Side-chain swaps in a minibinder against an Algoriphagus CHRD domain-containing protein

The target is a CHRD domain-containing protein from Algoriphagus, possibly just one domain of it.

Target sequence: MKKLLLSLGVVALLSSCAEPESDTYTGRVLEFQLYKSSDYEFQGTLSVKEKIGGTLEMGIDLSGPSATVDYQFPAHLHFGTYELADAPIAYLLTPIDAKTLESVTEIGKLSDGSALDFEGMKTFEGHVKIHLANDGPDYQVILVAGNIGPSAQLGFNKDQMAVCGNSY

Starting binder sequence: SLELMRLKMEYAELQELRAMLEAEEAAAAKSGTKKELRDVRREVRITKNRMKLTLVPMEWKMQEIARERGAAQ

A model of the two together, with the target as the first chain:
């Protein structure tokens, strides 16, 4: 009786161990380009990695000048393509560390109450913008931008982006 | 360079604003309402963040100048 319960407990624990591995990745990944959108020399990528359990992790890696100042560039996921003025923010991404030029965000519920999973990425209409500042005139300075999801294959045309760019 | 001078001037202006706001914060902490103190603390935080922001492109510009000077030698 006690030996059988221990054997069942071990088997049951092994069968349910998938949940403790929720921080490991399934191996499904998407990658999207983020394009230079100001006179500052940035470009980058956004990766979408599926975690075991279905939660998405969005990683942003910028190339460009780094700084030694303790500062963070705001990063926003928006619904719709970057051509849409006043496109609503879908999710506040982890800001980009100005020293490392990296951020990683675990994606929860979007602002419209929906969940975004890997299958949802196949039809998701969105874009990402990285701002110089979180308010004031410098909020309109976009370091990089790019469409996310199927619209990414449309490419990038800075002149078609909603007016948020640097006027240099 | 002109851009570096503009950034240095902006930083100096923000330093003056910060000093004024911190004096207002001290006054509000002594005898202000909770709203007044909260509002001035918000302005101090915004000003400090703008000062940090100004330092970032200044550092980038100085790096660019140093790289250009090294390449010219």
């Amino acid at each position: 009786m006690k030996k059988l319960l221990l054997s069942l407990g071990v088997v049951a624990l092994l069968s349910s161990c998938a949940e403790p591995e929720s921080d490991t990745y399934t191996g499904r990944v998407l990658e999207f380009q983020l394009y230079k959108s100001s006179d500052y020399e940035f470009q980058g990528t956004l990766s979408v990695k599926e975690k075991i359990g279905g939660t998405l992790e969005m990683g942003i890696d910028l190339s460009g000048p780094s700084a030694t100042v303790d500062y963070q560039f705001p990063a926003h996921l928006h619904f719709g393509t970057y051509e849409l003025a006043d496109a609503p923010i879908a999710y506040l991404l982890t800001p980009i560390d100005a020293k490392t030029l990296e951020s990683v965000t675990e994606i929860g519920k979007l602002s419209d109450g929906s969940a975004l999973d890997f299958e949802g990425m196949k039809t998701f209409e969105g874009h990402v913008k990285i701002h110089l500042a979180n308010d004031g005139p410098d909020y309109q300075v976009i370091l990089v931008a790019g469409n996310i999801g199927p619209s990414a294959q449309l490419g990038f045309n800075k002149d078609q982006m909603a007016v948020c760019g640097n006027s240099y | 360079s002109l851009e570096l001078m503009r950034l240095k001037m902006e930083y100096a202006e923000l330093q003056e604003l910060r000093a004024m706001l911190e004096a207002e914060e001290a006054a509000a902490a002594k005898s202000g309402t909770k709203k007044e103190l909260r509002d001035v603390r918000r302005e101090v935080r915004i000003t400090k963040n703008r000062m940090k922001l100004t330092l970032v492109p200044m550092e980038w510009k100085m790096q660019e100048i140093a790289r250009e000077r090294g390449a010219a030698q």

Every structure and binding effect described here is predicted by computation, not measured.

The first variant is I46M, in the binder's second helix, where Ile46 only grazes the target's loop residue Asp135. My guess from the prediction is that it strengthens binding, and it becomes the reference, the best design so far and the base for the next swap. Met46 also just grazes Asp135, so the contacts don't explain the gain.

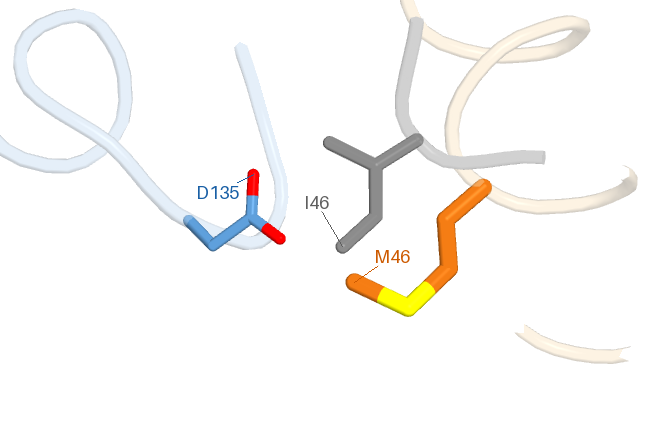
I46M beside the target's Asp135, with the old side chain in gray, the new one in orange and target residues in blue. Each close-up shows one of several predicted models, with close polar atoms joined by dashes; the description keeps to bonds found in a majority of the models.

A12P changes an alanine in the binder's first helix that has no steady contact with the target. What it does to predicted binding, relative to the reference, is reduce it sharply, so Ala12 stays. The binder no longer has a reliable placement on the target. Proline lacks the backbone NH that a helix needs for hydrogen bonding, so the harm may come through the fold.

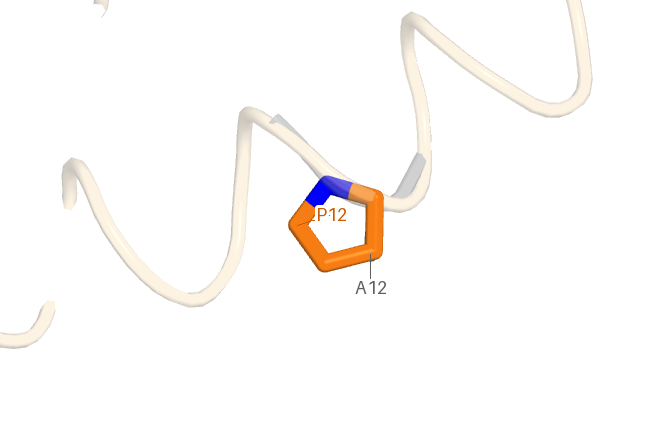
A12P overlaid on the earlier pose, with no target residue near enough to draw.

E59Y replaces the second helix's Glu59, which rests against the target's Ala67 and Thr68 and hydrogen-bonds to Thr68, including its backbone. This variant is predicted to show much weaker binding than the reference, and it is dropped. No convincing pose emerges. A bulky, neutral ring is probably a poor substitute for a carboxylate accepting hydrogen bonds from this loop.

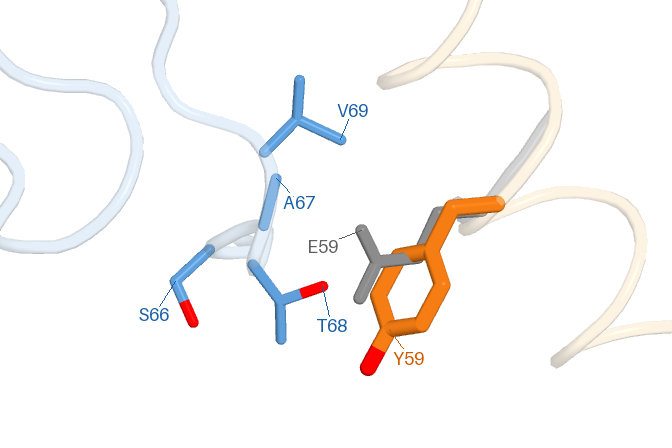
E59Y overlaid on the earlier pose, by the target's Ser66, Ala67, Thr68 and Val69.

A12P+M46I pairs the proline at the noncontacting Ala12 with a reversal of Met46, which brushes the target's Asp135. With these swaps, the binder is predicted to hold the target less firmly, and neither is kept. The pose is again uncertain. The loss is smaller than with A12P alone, which the contacts can't account for, but both proline variants fall short.

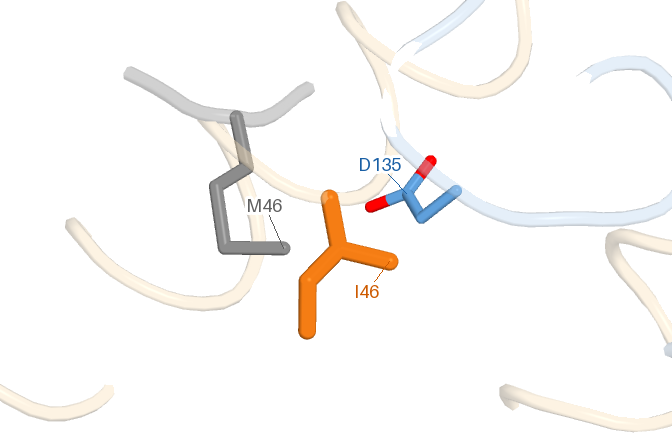
M46I overlaid on the earlier pose, next to the target's Asp135.

E59Q turns the acid that hydrogen-bonds to the target's Thr68 into an amide. Should it be adopted, the target is expected to be held far more weakly, so Glu59 remains. There is no trustworthy pose to inspect. Glutamine is almost the same size as glutamate, which suggests that the charge, or having two acceptor oxygens, matters here.

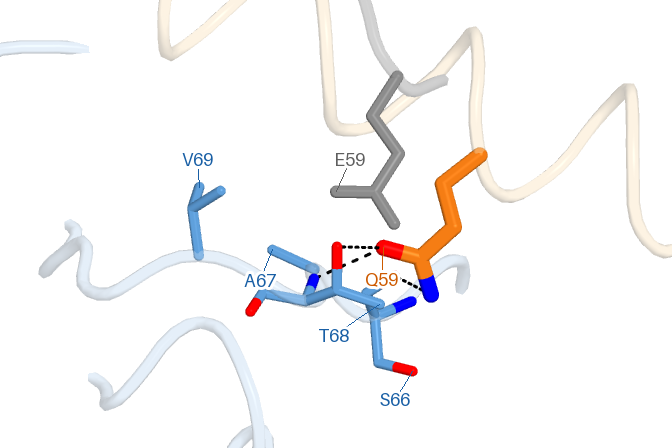
E59Q with the target's Ser66, Ala67, Thr68 and Val69.

L55W+E59L changes both Leu55, which leans on the target's Val69, and Glu59, the partner of the target's Ala67 and Thr68. I expect the pair to weaken binding greatly, and it is set aside. The binder finds no dependable position. Leucine cannot make the glutamate's side-chain hydrogen bonds, and tryptophan may be too large beside Val69, but their effects can't be separated.

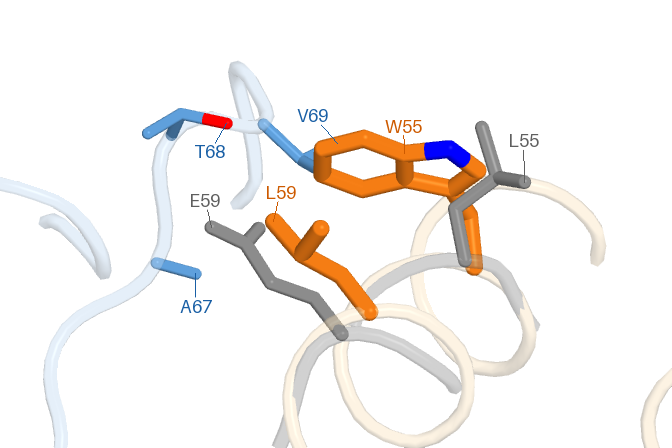
L55W+E59L overlaid on the earlier pose, near the target's Ala67, Thr68 and Val69.

R18K+E64K alters one residue in each of the binder's first two helices, neither in steady contact with the target. The computed effect on binding is a large reduction, so the reference stands. No reliable pose results, and the contacts offer no explanation. R18K keeps its charge while E64K reverses one, but neither is tested alone.

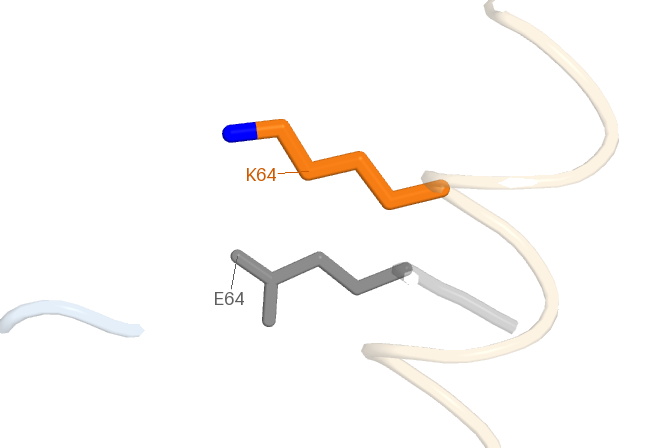
E64K, with no target residue close enough to show.

L53F puts a ring in place of the binder's Leu53, which nestles among the target's strand residue Tyr71, loop residue Leu132 and helix residue Asp138. The variant is expected to bind much more weakly than the reference and is not carried forward. Its placement is uncertain. I suspect this space suits a branched aliphatic side chain and accommodates a rigid ring poorly.

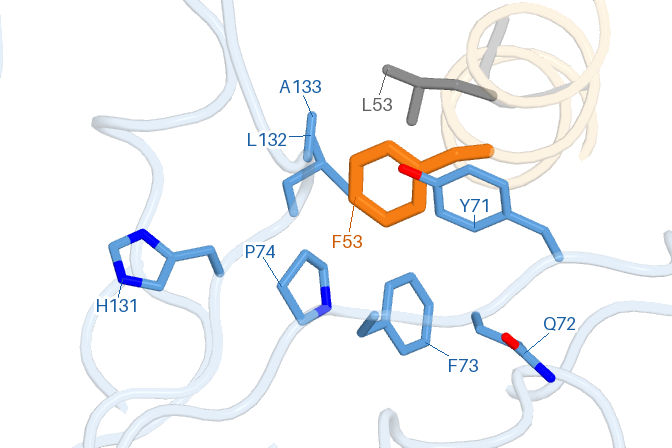
L53F overlaid on the earlier pose, among target residues including Tyr71, Phe73 and Leu132.

L55I exchanges the leucine lying against the target's Val69 for its isomer. With this swap, the modelled binder holds the target far less firmly, so Leu55 is retained. It has no well-defined pose. Isoleucine branches closer to the backbone and favors helices somewhat less, so shape may matter here beyond simple hydrophobicity.

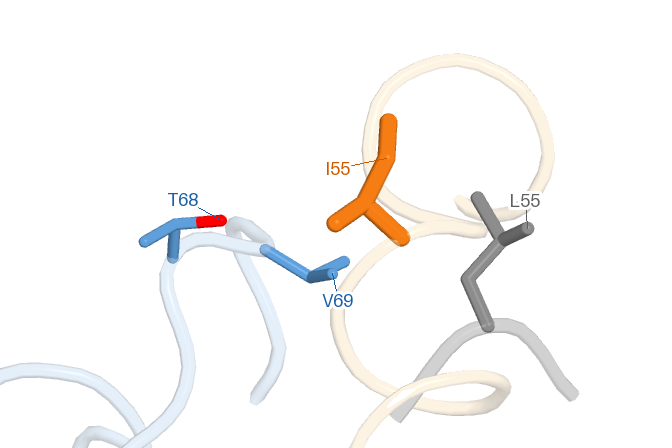
L55I overlaid on the earlier pose, beside the target's Thr68 and Val69.

N49D+V56F replaces Asn49, in slight contact with the target's Tyr71, and Val56, which sits against the target's Ala67, Val69, Tyr71 and Phe73. Should the pair be adopted, the prediction is a far weaker hold, so both are discarded. No credible pose appears. Phenylalanine could overfill the valine's niche, or the new acid could be unwelcome near the target's aspartates, or both.

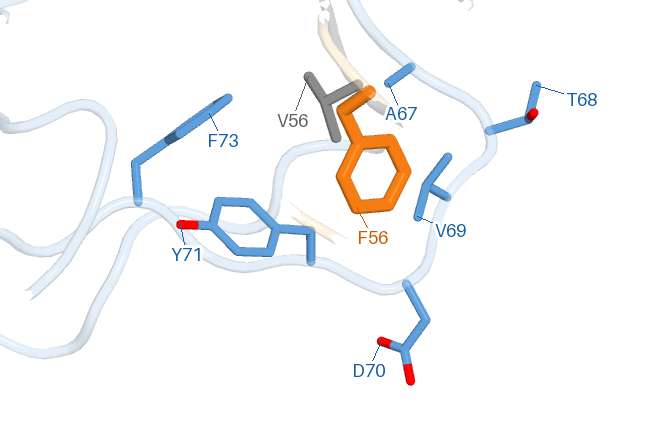
V56F overlaid on the earlier pose, with target residues including Ala67, Val69, Tyr71 and Phe73.

E10R+P57F changes Glu10, in the first helix with no steady target contact, and Pro57, in the second helix and only skimming the target's Tyr40. My guess from the modelling is that this strengthens binding greatly, and the variant becomes the new reference. Arg10 makes no steady contact either, while Phe57 lies against the target's Tyr40 and Leu132. Elsewhere, the binder's Met46 settles against the target's Asp135, Arg50 forms a salt bridge with that same aspartate, and Lys52 hydrogen-bonds to the backbone of the target's Asp70. The binder's Val56 loses touch with the target's Phe73. Covering a hydrophobic patch while removing a proline from the binding helix is a plausible explanation, though without single swaps neither change can claim the credit.

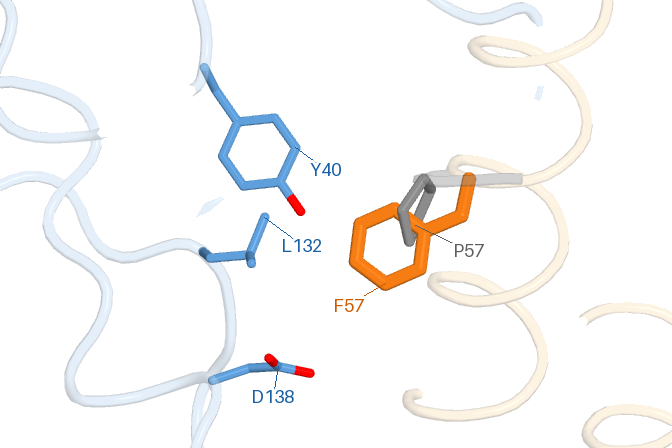
P57F with the target's Tyr40, Leu132 and Asp138.

V56Q+W60M alters two central residues. Val56 touches the target's Ala67, Val69 and Tyr71, while Trp60 contacts the target's Tyr40, Phe42, Pro65 and Phe73 and hydrogen-bonds to the backbone of Ser66. What the pair does to computed binding is cut it severely, and it is dropped. The binder shifts to a different pose, where Gln56 hydrogen-bonds to the backbone of the target's Ser66 and Thr68, and Met60 touches only Pro65. The new polar contacts apparently can't replace the lost nonpolar ones, though I can't apportion the loss between the swaps.

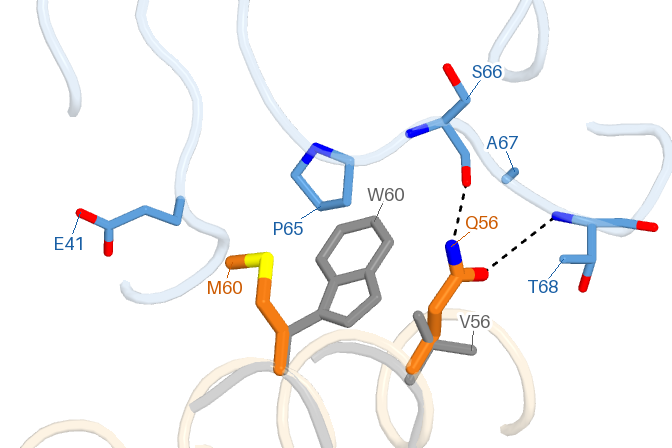
V56Q+W60M, with the old binder overlaid on the new pose, near target residues including Pro65, Ser66 and Thr68.

K61E reverses the charge of a second-helix lysine that has no steady target contact. The variant is predicted to show binding on par with the reference, which keeps Lys61. Glu61 makes no steady contact either, so charge at this position seems to matter little.

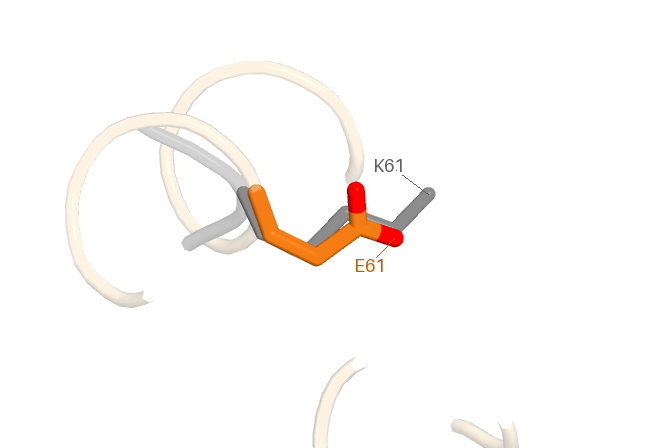
K61E, with no target residue within drawing range.

R50H replaces the arginine that forms a salt bridge with the target's Asp135. With histidine, the binder is predicted to hold the target about as firmly, and the reference is unchanged. His50 hydrogen-bonds to Asp135 instead. A polar partner may be enough for this aspartate, without a full positive charge.

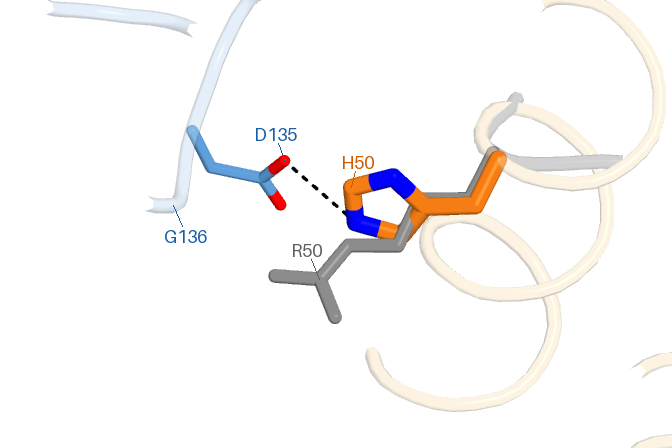
R50H by the target's Asp135 and Gly136.

L53Y returns to the leucine between the target's Tyr71, Leu132 and Asp138. Should it be adopted, the target is expected to be held much more weakly, so Leu53 stays. Tyr53 keeps all three neighbors and adds a hydrogen bond to Asp138. However, the binder's Arg50 moves its salt bridge from the target's Asp135 to Asp138, Met46 loses its contact with Asp135, and Lys52 loses a salt bridge to the target's Asp70. As with phenylalanine, the ring is probably too bulky, and the extra hydrogen bond doesn't appear to compensate.

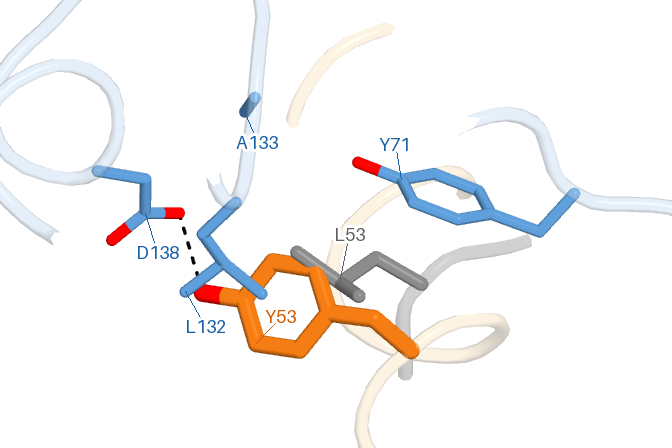
L53Y among the target's Tyr71, Leu132, Ala133 and Asp138.

E59D shortens the acid that contacts the target's Ala67 and hydrogen-bonds to Thr68. I expect it to leave binding essentially unchanged, and Glu59 is kept. Asp59 preserves those interactions and also touches the target's Val69. The binder's Asn49 gains a hydrogen bond to the target's Asp135, while Arg50 loses its salt bridge there and Lys52 loses both its salt bridge and its backbone hydrogen bond to the target's Asp70. Set beside the tyrosine, glutamine and leucine variants, this suggests that the carboxylate matters more than the length, although those were made on an earlier reference.

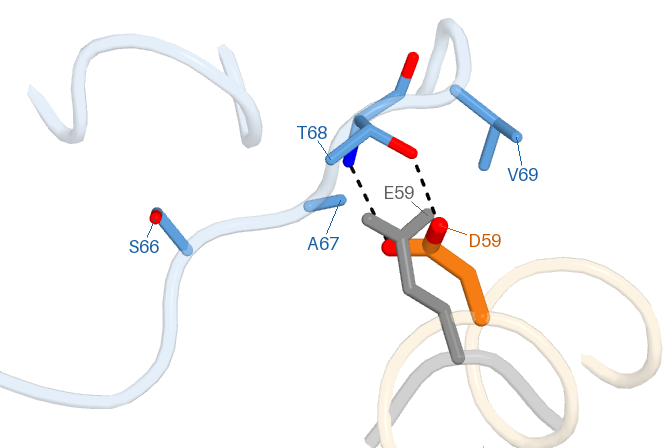
E59D alongside the target's Ser66, Ala67, Thr68 and Val69.

N49K lengthens and charges the binder's Asn49, which now rests on the target's Tyr71. Its effect on predicted binding is essentially nothing, so the reference stays. Lys49 contacts the target's Asn134 instead, in what looks like an even trade.

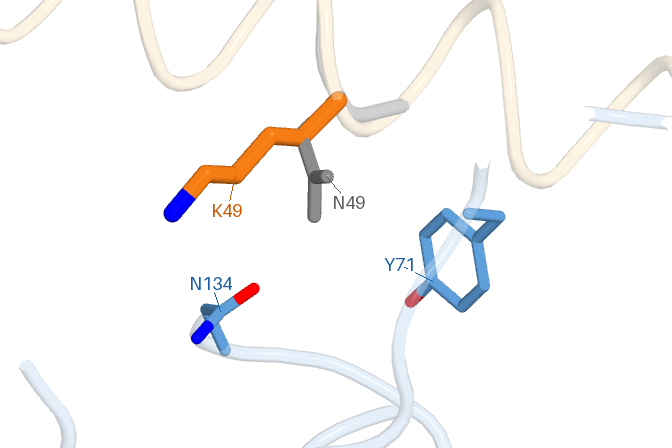
N49K with the target's Tyr71 and Asn134.

The best design overall is the starting binder with E10R+I46M+P57F. It is predicted to bind far better than the start, with a confidently modelled interface.

Final binder sequence: SLELMRLKMRYAELQELRAMLEAEEAAAAKSGTKKELRDVRREVRMTKNRMKLTLVFMEWKMQEIARERGAAQ

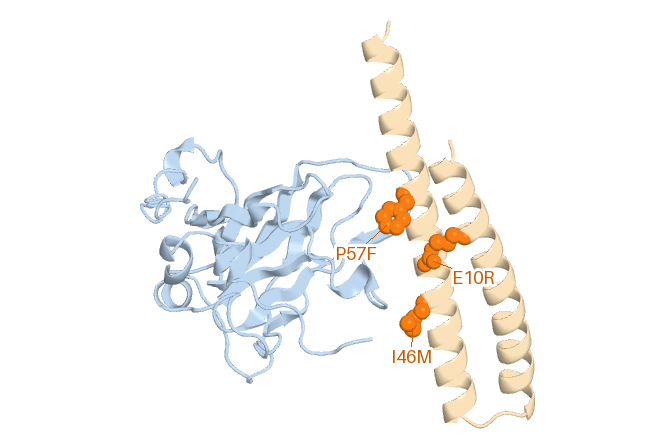
The final complex, with the target in pale blue, the binder in pale orange and the side chains that differ from the start as orange spheres.

For this target, the predictions favor a binder helix with a closely fitted nonpolar face. That means leucine at 53 among the target's Tyr71, Leu132 and Asp138, and leucine at 55 against Val69. The best design also has a compact valine at 56, phenylalanine at 57 over the target's Tyr40 and Leu132, and tryptophan at 60 against its Tyr40, Phe42, Pro65 and Phe73, although these three were only changed in pairs of swaps.

On the polar side, the predictions favor an acid at binder position 59, either glutamate or aspartate, for the target's Thr68. The binder's Gln63 hydrogen-bonds to the backbone of the target's Ser66 but is untested. Near the target's Asp135, methionine is preferred to isoleucine at 46, and arginine or histidine serves at 50. Positions 49 and 61 each tolerate the single swap tried, and Lys52's bonds to the target's Asp70 can be lost without a net predicted cost when other contacts form. The changes to avoid are rings at 53, isoleucine at 55, neutral residues at 59, proline at 12, and the combinations N49D+V56F, V56Q+W60M and R18K+E64K.